A nanobody against a Shewanella DUF3024 protein

The target was a DUF3024 domain-containing protein from an unclassified Shewanella, possibly a single domain of it, and the binder was a 121-residue nanobody.

Target sequence: MAISEFEIKRCEKELDKFIDEHRPPVHVRDQLDISYQIENQSVVLFEIRANFRNPSEKLDIPIAKATYVKTQKVWKIYWQKSDLKWHVYEPVATVKHLEDFLNVVGQNEYDCFFS

Starting nanobody: QVQLQESGGGLVQAGGSLRLSCAASRSIFRGFLMNWYRQPPGMQRELVATIGRFGETRYADSVKGRFTISRDRARNTVYLQMNSLKPEDTGVYYCNAVPLLVRKGEEPEYWGQGTQVTVSS

Predicted starting complex, target first:
């Protein structure tokens, strides 16, 4: 079941704050930035970088994903490995709140989210 | 925290070559954008070259075709190979590291001390 419109706006507030606190300095944002998307029951964080072969084009590279499991009332945390598949983030597989997911990514304690 | 140390600068005649090195105190390939900047005498600091975490490179038009940025993962080092040097390339060259995600309590970017490059005519 998809995240409700009201819950989406609350997630966007938390995500906007995370982006503002963690994004690269303004002067490099043409080359490197971060963003998010909310899709169904998932929040996905992206690296945005310029396509060096076509600099007017941007590339969105997934960093981390949290999927809400309504029956368990938890967010499952995933990261994307070099195989371009989502894998459970074993150091912290689930969290109760979206904010906890964002803190886990922001700390990046095991350097997984940019492998 | 990341500490950056440049080396390889010096005096060289026009048409010559130099290779600058930027050694990092820890791995710089996990979520960092690496840059070389230069500050010509009496001018503002300007971007020279960029290498991203996937190895993608970008250059200022004034150095394209003459300069090459590269990296050595084993040595945590970024290089700037400078060929066909011109007097206009004279300046202090700075290594810069920018994390994709700025961690709480950490610097938004890191700079080396700079290394002087002087190209004589």
């Amino acid at each position: 079941m998809a995240i409700s419109e009201f819950e989406i706006k609350r997630c966007e507030k938390e995500l906007d704050k995370f982006i503002d606190e963690h994004r690269p300095p303004v002067h490099v944002r043409d080359q490197l930035d971060i963003s998010y998307q909310i899709e169904n029951q998932s929040v996905v964080l992206f690296e945005i970088r310029a396509n060096f072969r076509n600099p007017s084009e941007k590339l969105d590279i997934p960093i981390a994903k949290a999927t809400y499991v309504k029956t368990q009332k938890v967010w499952k945390i995933y990261w994307q490995k070099s195989d371009l598949k989502w894998h459970v983030y074993e150091p912290v597989a689930t969290v109760k709140h979206l904010e906890d997911f964002l803190n886990v990514v922001g700390q990046n304690e095991y350097d997984c989210f940019f492998s | 925290q990341v500490q950056l140390q440049e080396s390889g600068g010096g005096l060289v005649q026009a048409g010559g070559s130099l290779r600058l090195s930027c050694a990092a105190s820890r791995s710089i390939f996990r979520g960092f954008l690496m840059n070389w900047y230069r500050q010509p005498p009496g001018m503002q600091r300007e971007l020279v070259a960029t290498i991203g975490r996937f190895g993608e490179t970008r250059y200022a038009d004034s150095v394209k075709g003459r300069f090459t940025i590269s990296r050595d993962r084993a040595r945590n080092t970024v290089y700037l190979q400078m060929n066909s040097l011109k007097p206009e390339d004279t300046g202090v060259y700075y290594c810069n590291a920018v994390p994709l995600l700025v961690r709480k309590g950490e610097e938004p970017e890191y700079w080396g001390q700079g290394t002087q490059v002087t190209v004589s005519s």

Residues are numbered sequentially along each chain, without an antibody scheme. All structures here were generated by a model, and the effects on binding were predicted from them, not measured.

The starting design engaged the target with all three CDR loops. In CDR3, Leu100 and Leu101 lay against a largely hydrophobic target surface including Phe18, Leu32, Ile34, Val105 and Phe114, while the backbone of Val102 hydrogen-bonded to target His22. CDR2 formed salt bridges to target Glu47 and Arg49, and CDR1 reached target Leu32 and Asp111.

Each mutant was compared with the parent sequence, meaning the best design at that point. Mutated residues always belong to the nanobody, and the partners named for them belong to the target.

1. The first mutant was Arg30→Ser/Glu56→Asp/Leu100→Val/Glu109→Pro. Arg30 had formed a salt bridge with Asp111, Glu56 had paired with Arg49 and touched Phe52, Leu100 had contacted Leu32, Ile34, Glu47 and Phe114, and Glu109 had hydrogen-bonded to His27. Predicted affinity was higher, and this became the parent sequence. Ser30 met Phe114 and Ser115, Asp56 kept the salt bridge, Val100 retained Glu47, and Pro109 grazed His27 and Val28. The pose shifted, bringing nanobody Leu33 and Asn35 to target Gln31. Smaller side chains may have allowed a better seating, but no single mutation could be credited.

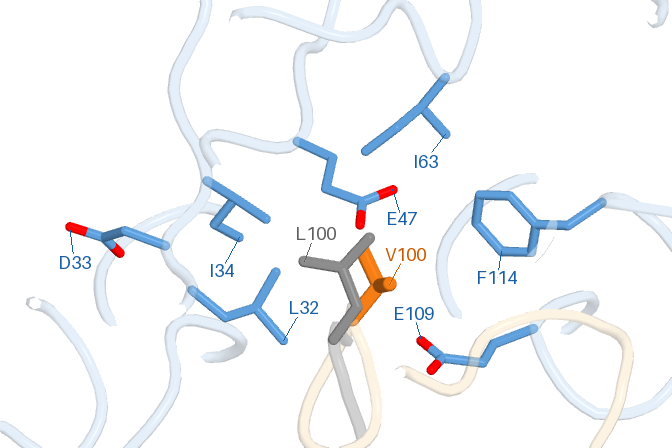
Leu100→Val near target Leu32, Ile34, Glu47 and Phe114, with the old side chain gray, the new one orange and target residues blue. In every panel, a dashed line is a polar contact in that particular model; the text follows the consensus of the predictions, so the two can differ.

2. Val100→Phe/Leu101→Tyr put aromatic rings into CDR3, where Val100 had touched Glu47 and Leu101 had sat among Phe18, His22, Ile34, Val105 and Phe114. Computed binding went down sharply. The mutant could not be placed reliably on the target, perhaps because this surface lacked room for one or both rings.

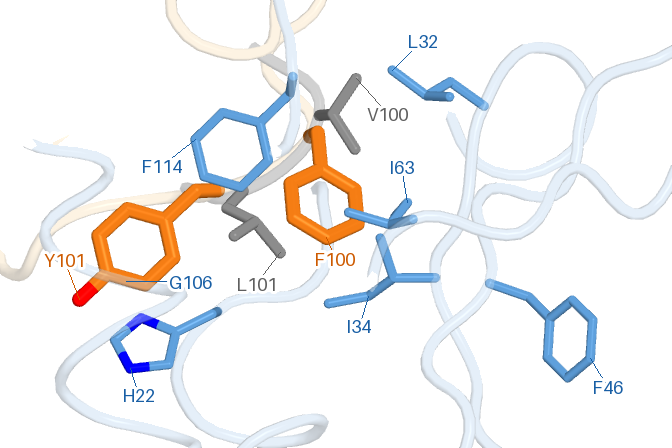
Val100→Phe/Leu101→Tyr beside target His22, Leu32, Ile34 and Phe114.

3. Leu101→Ile alone changed the branching of the side chain in that same hydrophobic pocket. It was expected to enhance affinity and was carried forward. Ile101 kept the leucine's partners and added Asn108, to which its backbone hydrogen-bonded, while nanobody Phe54 reached target Lys81. Since the two isomers are equally large, shape was the likely advantage.

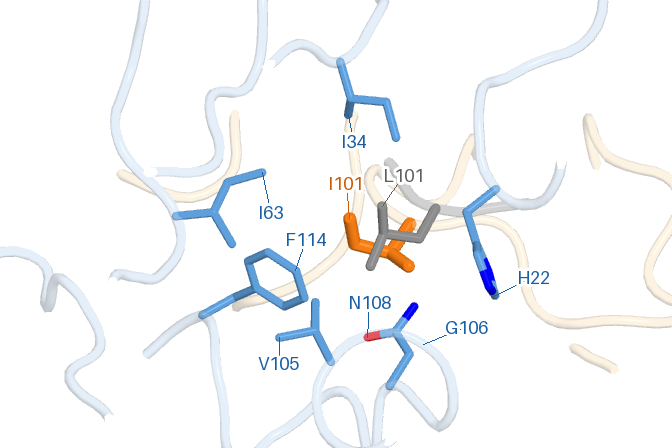
Leu101→Ile among target His22, Ile34, Val105, Asn108 and Phe114.

4. Next came Phe54→Leu/Asp56→Glu/Val100→Ile/Pro109→Glu. In the current parent, Phe54 rested against Ile61, Lys81, Ser82 and Leu84, Asp56 paired with Arg49, Val100 touched Leu32, Glu47, Ile63 and Phe114, and Pro109 met Val28. Predicted affinity was lower. Leu54 kept only Ile61, Ile100 lost Ile63, and Glu109 hydrogen-bonded to His27. Glu56 still paired with Arg49 but approached the negative Glu47, so both thinner packing and charge repulsion may have contributed.

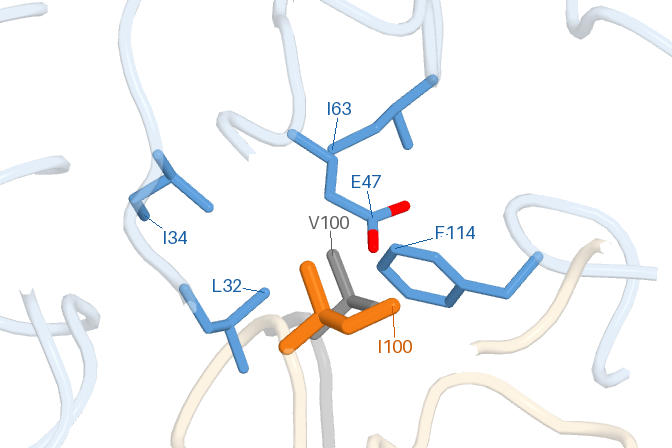
Val100→Ile with target Leu32, Glu47, Ile63 and Phe114.

5. Leu33→Tyr enlarged a CDR1 residue that had lain against Gln31, Leu32 and Arg49. The change was predicted to be very damaging. Tyr33 made hydrogen bonds to Glu47 and Arg49, but it left Gln31, and nanobody Asn35 lost its bond to that residue too. Nanobody Arg58 also came close to the like-charged target Arg49. The new hydrogen bonds apparently did not repay this disturbance.

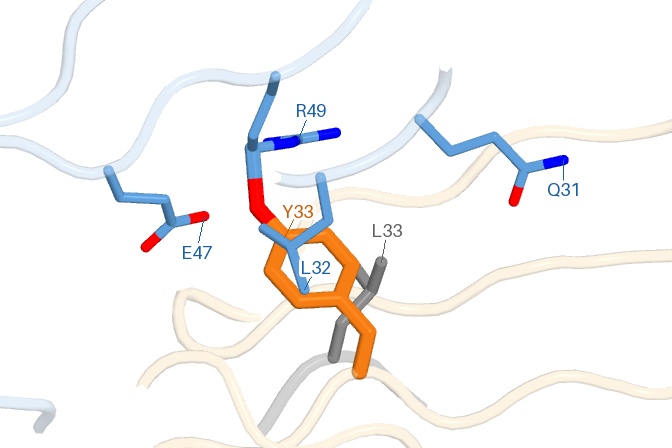
Leu33→Tyr with target Gln31, Leu32, Glu47 and Arg49.

6. Ser30→Val/Val98→Ile/Ile101→Asp/Arg103→Asn altered CDR1 and CDR3. Ser30 had contacted Phe114 and the Tyr110 backbone, Val98 had met Val28 and Leu32, Ile101 had filled the pocket, and Arg103 had touched Gln107, Asn108 and Tyr110. Predicted affinity was far lower, and no dependable binding arrangement emerged. Burying a carboxylate among hydrophobic residues is costly, which made Asp101 a plausible cause, though it was not tested alone.

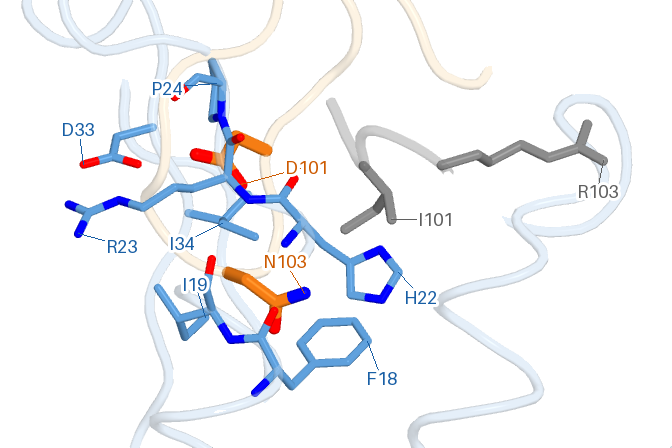
Ile101→Asp and Arg103→Asn laid onto the parent's pose, near target Phe18, His22 and Ile34.

7. In Phe32→Val/Asn35→Leu/Arg53→Tyr/Val102→Leu, Phe32 had lain against Tyr110 and Asn35 had hydrogen-bonded to Gln31. Arg53, in CDR2, had paired with Glu47, bonded to the Pro62 backbone and touched Phe114, while Val102 had met His22, Arg23 and Pro24. The combination was expected to reduce affinity greatly. Val32 and Leu35 made no lasting contact, and Tyr53 offered Glu47 a hydrogen bond in place of the salt bridge. Leu102 preserved the valine's interactions, so the harm probably arose elsewhere.

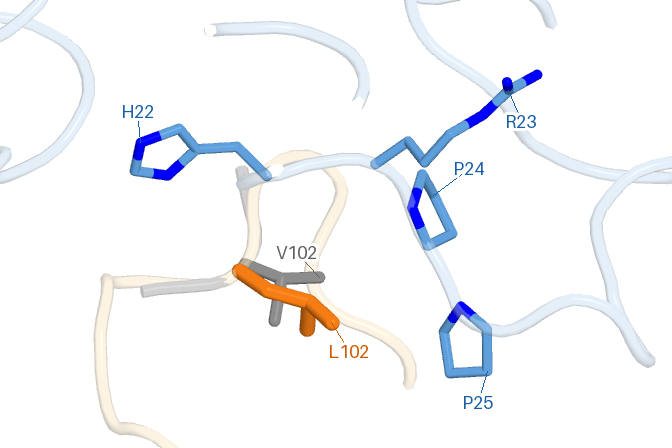
Val102→Leu alongside target His22, Arg23, Pro24 and Pro25.

8. Phe32→Arg, on its own, replaced the CDR1 ring that lay against Tyr110. Computed binding fell steeply. Arg32 found no stable partner, suggesting that the aromatic contact mattered, although the phenylalanine may also have supported the loop's shape.

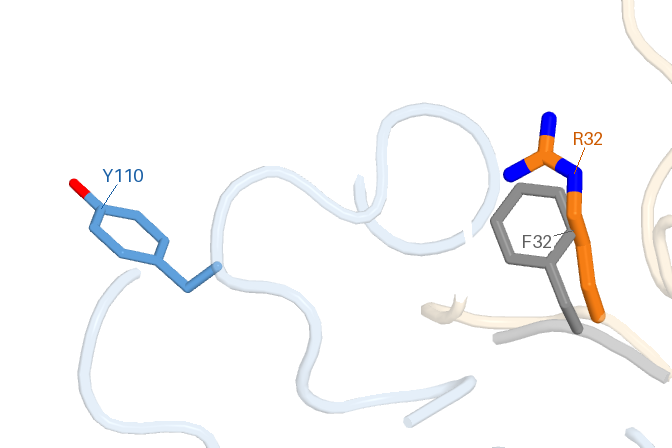
Phe32→Arg opposite target Tyr110.

9. Arg26→Leu/Asp56→Gly/Arg58→Glu/Ile101→Met spanned all three loops. Arg26 had touched Tyr110, Asp56 had paired with Arg49, Arg58 had leaned on Phe52, and Ile101 had occupied the pocket. This set was predicted to be damaging. Leu26 and Gly56 disengaged, and Met101 lost Ile34 and Asn108. Glu58 gained a hydrogen bond to the Phe52 backbone, which seemingly could not offset the losses.

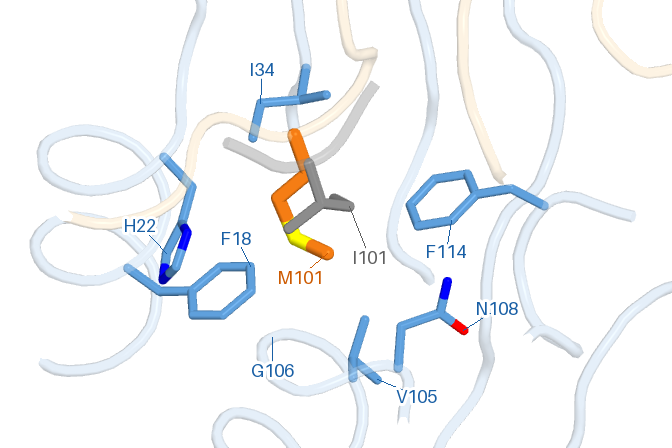
Ile101→Met among target Phe18, His22, Ile34, Val105 and Asn108.

10. Ile51→Val/Arg58→Gln changed two CDR2 residues, of which Ile51 had no regular partner and Arg58 touched Phe52. The pair was predicted to be advantageous and became the new parent sequence. Val51 remained out of contact, while Gln58 stayed against Phe52 and hydrogen-bonded to the backbones of Ala50 and Phe52. An amide can both donate and accept such bonds, making Gln58 the likelier contributor, although an internal effect of Val51 was not excluded.

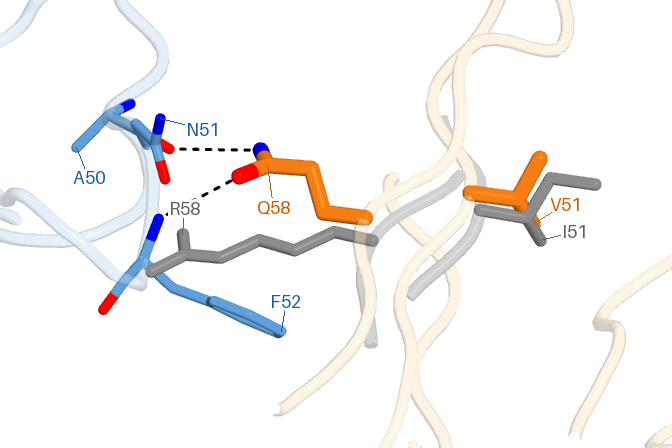
Arg58→Gln and Ile51→Val with target Ala50, Asn51 and Phe52.

11. The next mutant was Gly31→Pro/Leu33→Phe/Val102→Thr/Arg103→Pro. Gly31 had skimmed Tyr110 and Phe114, Leu33 had met Gln31, Leu32 and Arg49, Val102 had lain along His22, Arg23 and Pro24, and Arg103 had touched Tyr110. Computed binding went down. Pro31 reached Phe114 and Phe33 kept the leucine's partners. Thr102 added a hydrogen bond to His22 but lost Arg23 and Pro24, and Pro103 left the interface. Reduced CDR3 packing or the rigidity of the prolines could have been responsible.

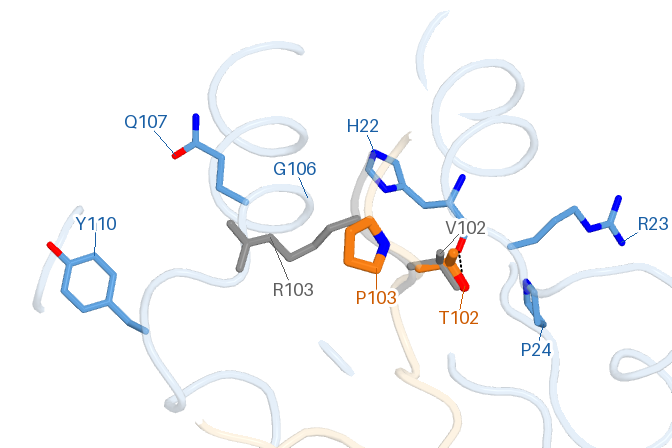
Val102→Thr and Arg103→Pro near target His22, Arg23, Pro24 and Tyr110.

12. Ser30→Gly removed a small CDR1 side chain that touched Phe114. It was predicted to be tolerated, with no clear gain, so the parent was retained. Gly30 only brushed Phe114, implying that the serine's contact contributed little.

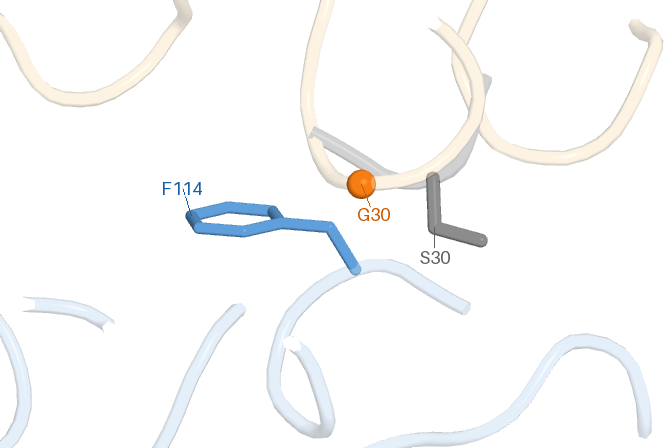
Ser30→Gly next to target Phe114.

13. Ser30→Ala removed just the hydroxyl from the same residue beside Phe114. Predicted affinity was essentially unchanged, and serine again stayed. Ala30 touched Asp111 instead. This position appeared to accept different small residues about equally.

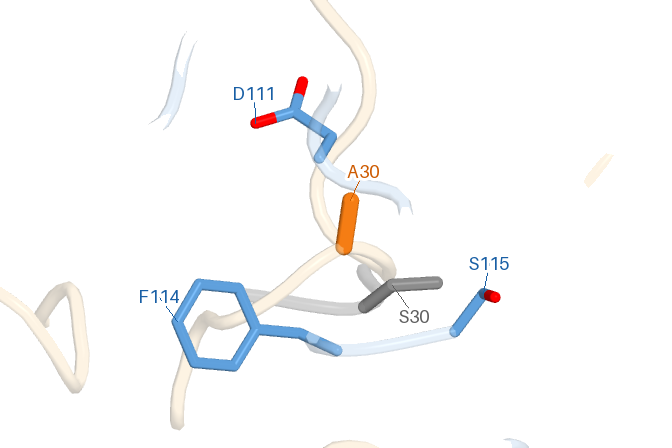
Ser30→Ala with target Asp111, Phe114 and Ser115.

14. Phe32→Lys/Glu106→Ile changed two partners of Tyr110, the CDR1 ring and a CDR3 glutamate that hydrogen-bonded to it. The pair was expected to reduce affinity severely. Neither replacement stayed in contact, and the salt bridge from nanobody Asp61 to target Arg53 disappeared. As in mutant 8, losing the ring was a likely cause, with the role of Glu106 unresolved.

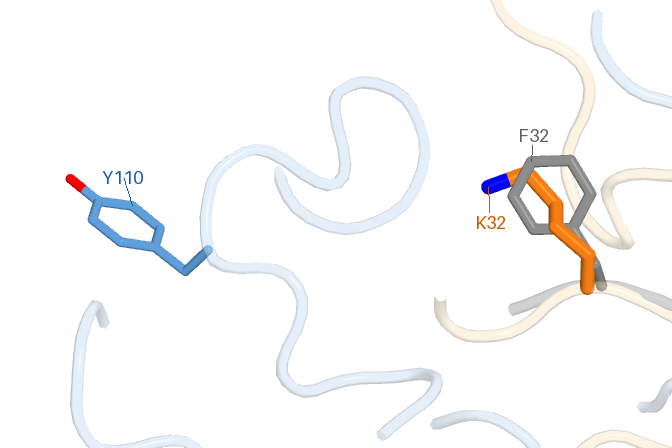
Phe32→Lys facing target Tyr110.

15. In Leu33→Gln/Thr50→Val/Val98→Tyr/Val102→Arg, the old residues had contacted Gln31, Leu32 and Arg49 (Leu33), Phe52 (Thr50), Val28 and Leu32 (Val98), and His22, Arg23 and Pro24 (Val102). Predicted affinity was much lower. Gln33 barely reached its neighbors, Val50 kept Phe52, and Tyr98 extended to target Gln31, which lost its bond to nanobody Asn35. Arg102 traded packing for hydrogen bonds to the Glu21 and Arg23 backbones. Again, new polar contacts seemed a poor substitute for a close fit.

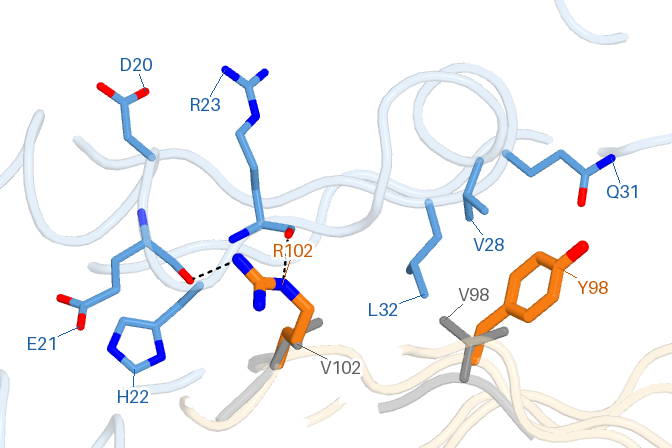
Val102→Arg and Val98→Tyr with target Glu21, His22, Arg23, Val28, Gln31 and Leu32.

16. Gly31→Phe/Gly52→Trp/Asp56→Phe/Gln58→Lys introduced larger side chains. Gly31 had been at the edge of Tyr110 and Phe114, Gly52 had grazed Arg49, Asp56 had paired with Arg49, and Gln58 had bonded to Ala50 and Phe52. Computed binding dropped heavily, and the model settled on no trustworthy complex. Crowding at the former glycines or loss of the polar partners were possible explanations.

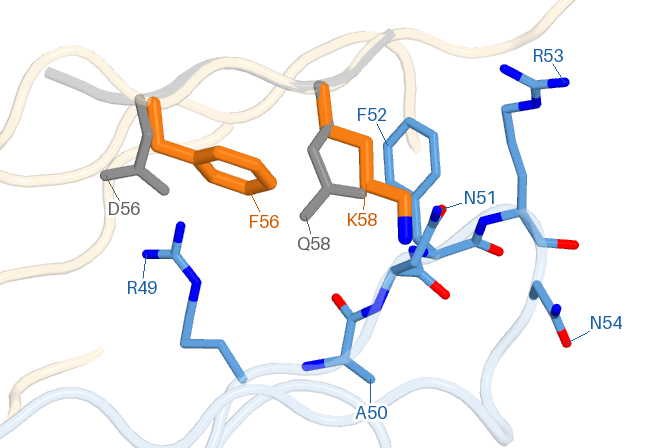
Gln58→Lys and Asp56→Phe laid onto the parent's pose, near target Arg49, Ala50 and Phe52.

17. Ile101→Pro changed the CDR3 residue nestled among Phe18, His22, Ile34 and Val105. It was expected to reduce affinity. Pro101 kept Phe18 and Val105 and made a backbone hydrogen bond to Asn108, but lost His22 and Ile34, while nanobody Val102 lost target Arg23. The compact ring probably filled the pocket less well and constrained the loop.

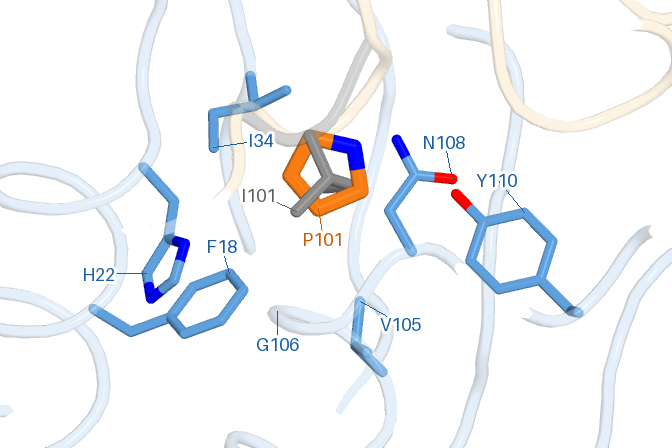
Ile101→Pro among target Phe18, His22, Ile34, Val105 and Asn108.

18. Arg53→Asn shortened and neutralized the CDR2 residue that engaged Glu47, the Pro62 backbone and Phe114. Predicted affinity was lower. Asn53 still touched Phe114 and hydrogen-bonded to Glu47, but the salt bridge and the Pro62 bond were gone. Nanobody Ile101 also lost target Ile34 and Val105, suggesting that the arginine helped seat the wider interface.

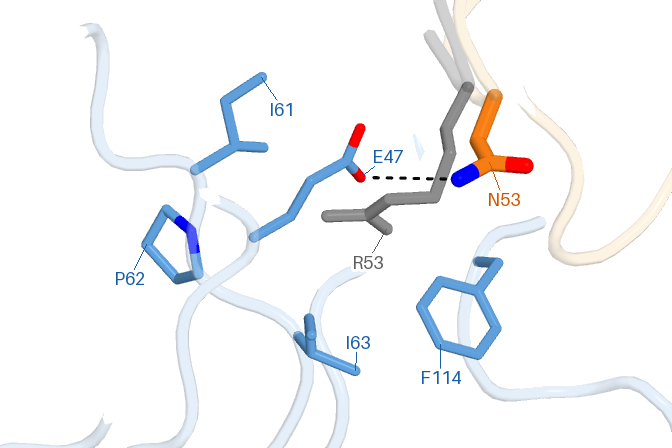
Arg53→Asn with target Glu47, Pro62 and Phe114.

19. Arg53→Phe placed a nonpolar ring at the same site by Glu47, Pro62 and Phe114. This was predicted to be highly damaging. Phe53 retained only Phe114. The greater loss than with asparagine suggested that target Glu47 needed a polar partner, ideally a long, positive one, since the tyrosine's hydrogen bond in mutant 7 had not rescued that combination.

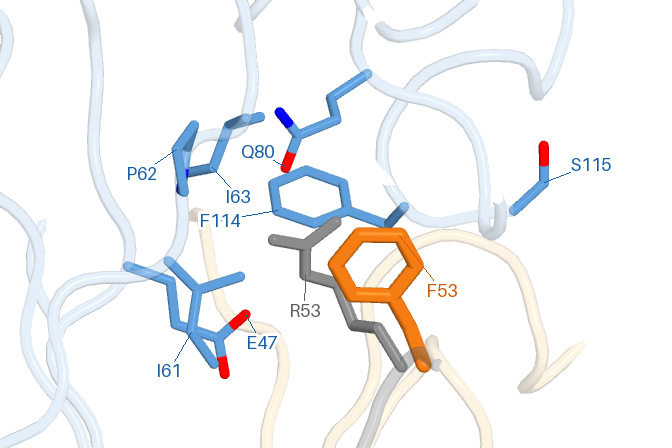
Arg53→Phe with target Glu47, Pro62 and Phe114.

The best design overall was mutant 10, which carried Arg30→Ser/Ile51→Val/Glu56→Asp/Arg58→Gln/Leu100→Val/Leu101→Ile/Glu109→Pro. Its predicted affinity was far higher than that of the starting design, and its interface was modelled with confidence.

Final nanobody: QVQLQESGGGLVQAGGSLRLSCAASRSIFSGFLMNWYRQPPGMQRELVATVGRFGDTQYADSVKGRFTISRDRARNTVYLQMNSLKPEDTGVYYCNAVPVIVRKGEEPPYWGQGTQVTVSS

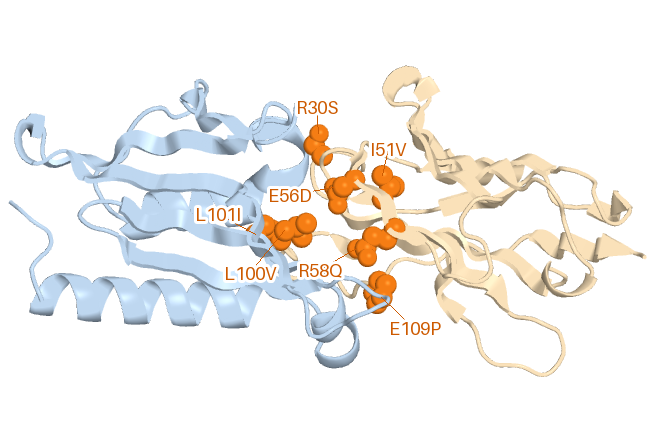
The final complex, with the target pale blue, the nanobody pale orange and side chains that differ from the start shown as orange spheres.

The predictions favored a binder with closely fitting aliphatic residues and a few well-placed polar ones. Single mutations gave the firmest evidence, supporting isoleucine at nanobody position 101 for the target's Phe18, His22, Ile34 and Val105 pocket, phenylalanine at 32 against target Tyr110, leucine at 33 against target Gln31 and Leu32, and arginine at 53 for target Glu47. Serine, alanine and glycine served about equally at 30.

Combined mutations gave weaker support for valines at nanobody positions 98, 100 and 102, phenylalanine at 54, aspartate at 56 facing target Arg49, and glutamine at 58 along the backbone of target Ala50 and Phe52. The predictions argued against proline at 101, tyrosine at 33, a positive residue replacing the ring at 32, and neutralizing position 53. Less directly, they disfavored charge or bulky rings in the hydrophobic pocket, and extra hydrogen bonds gained at the expense of packing.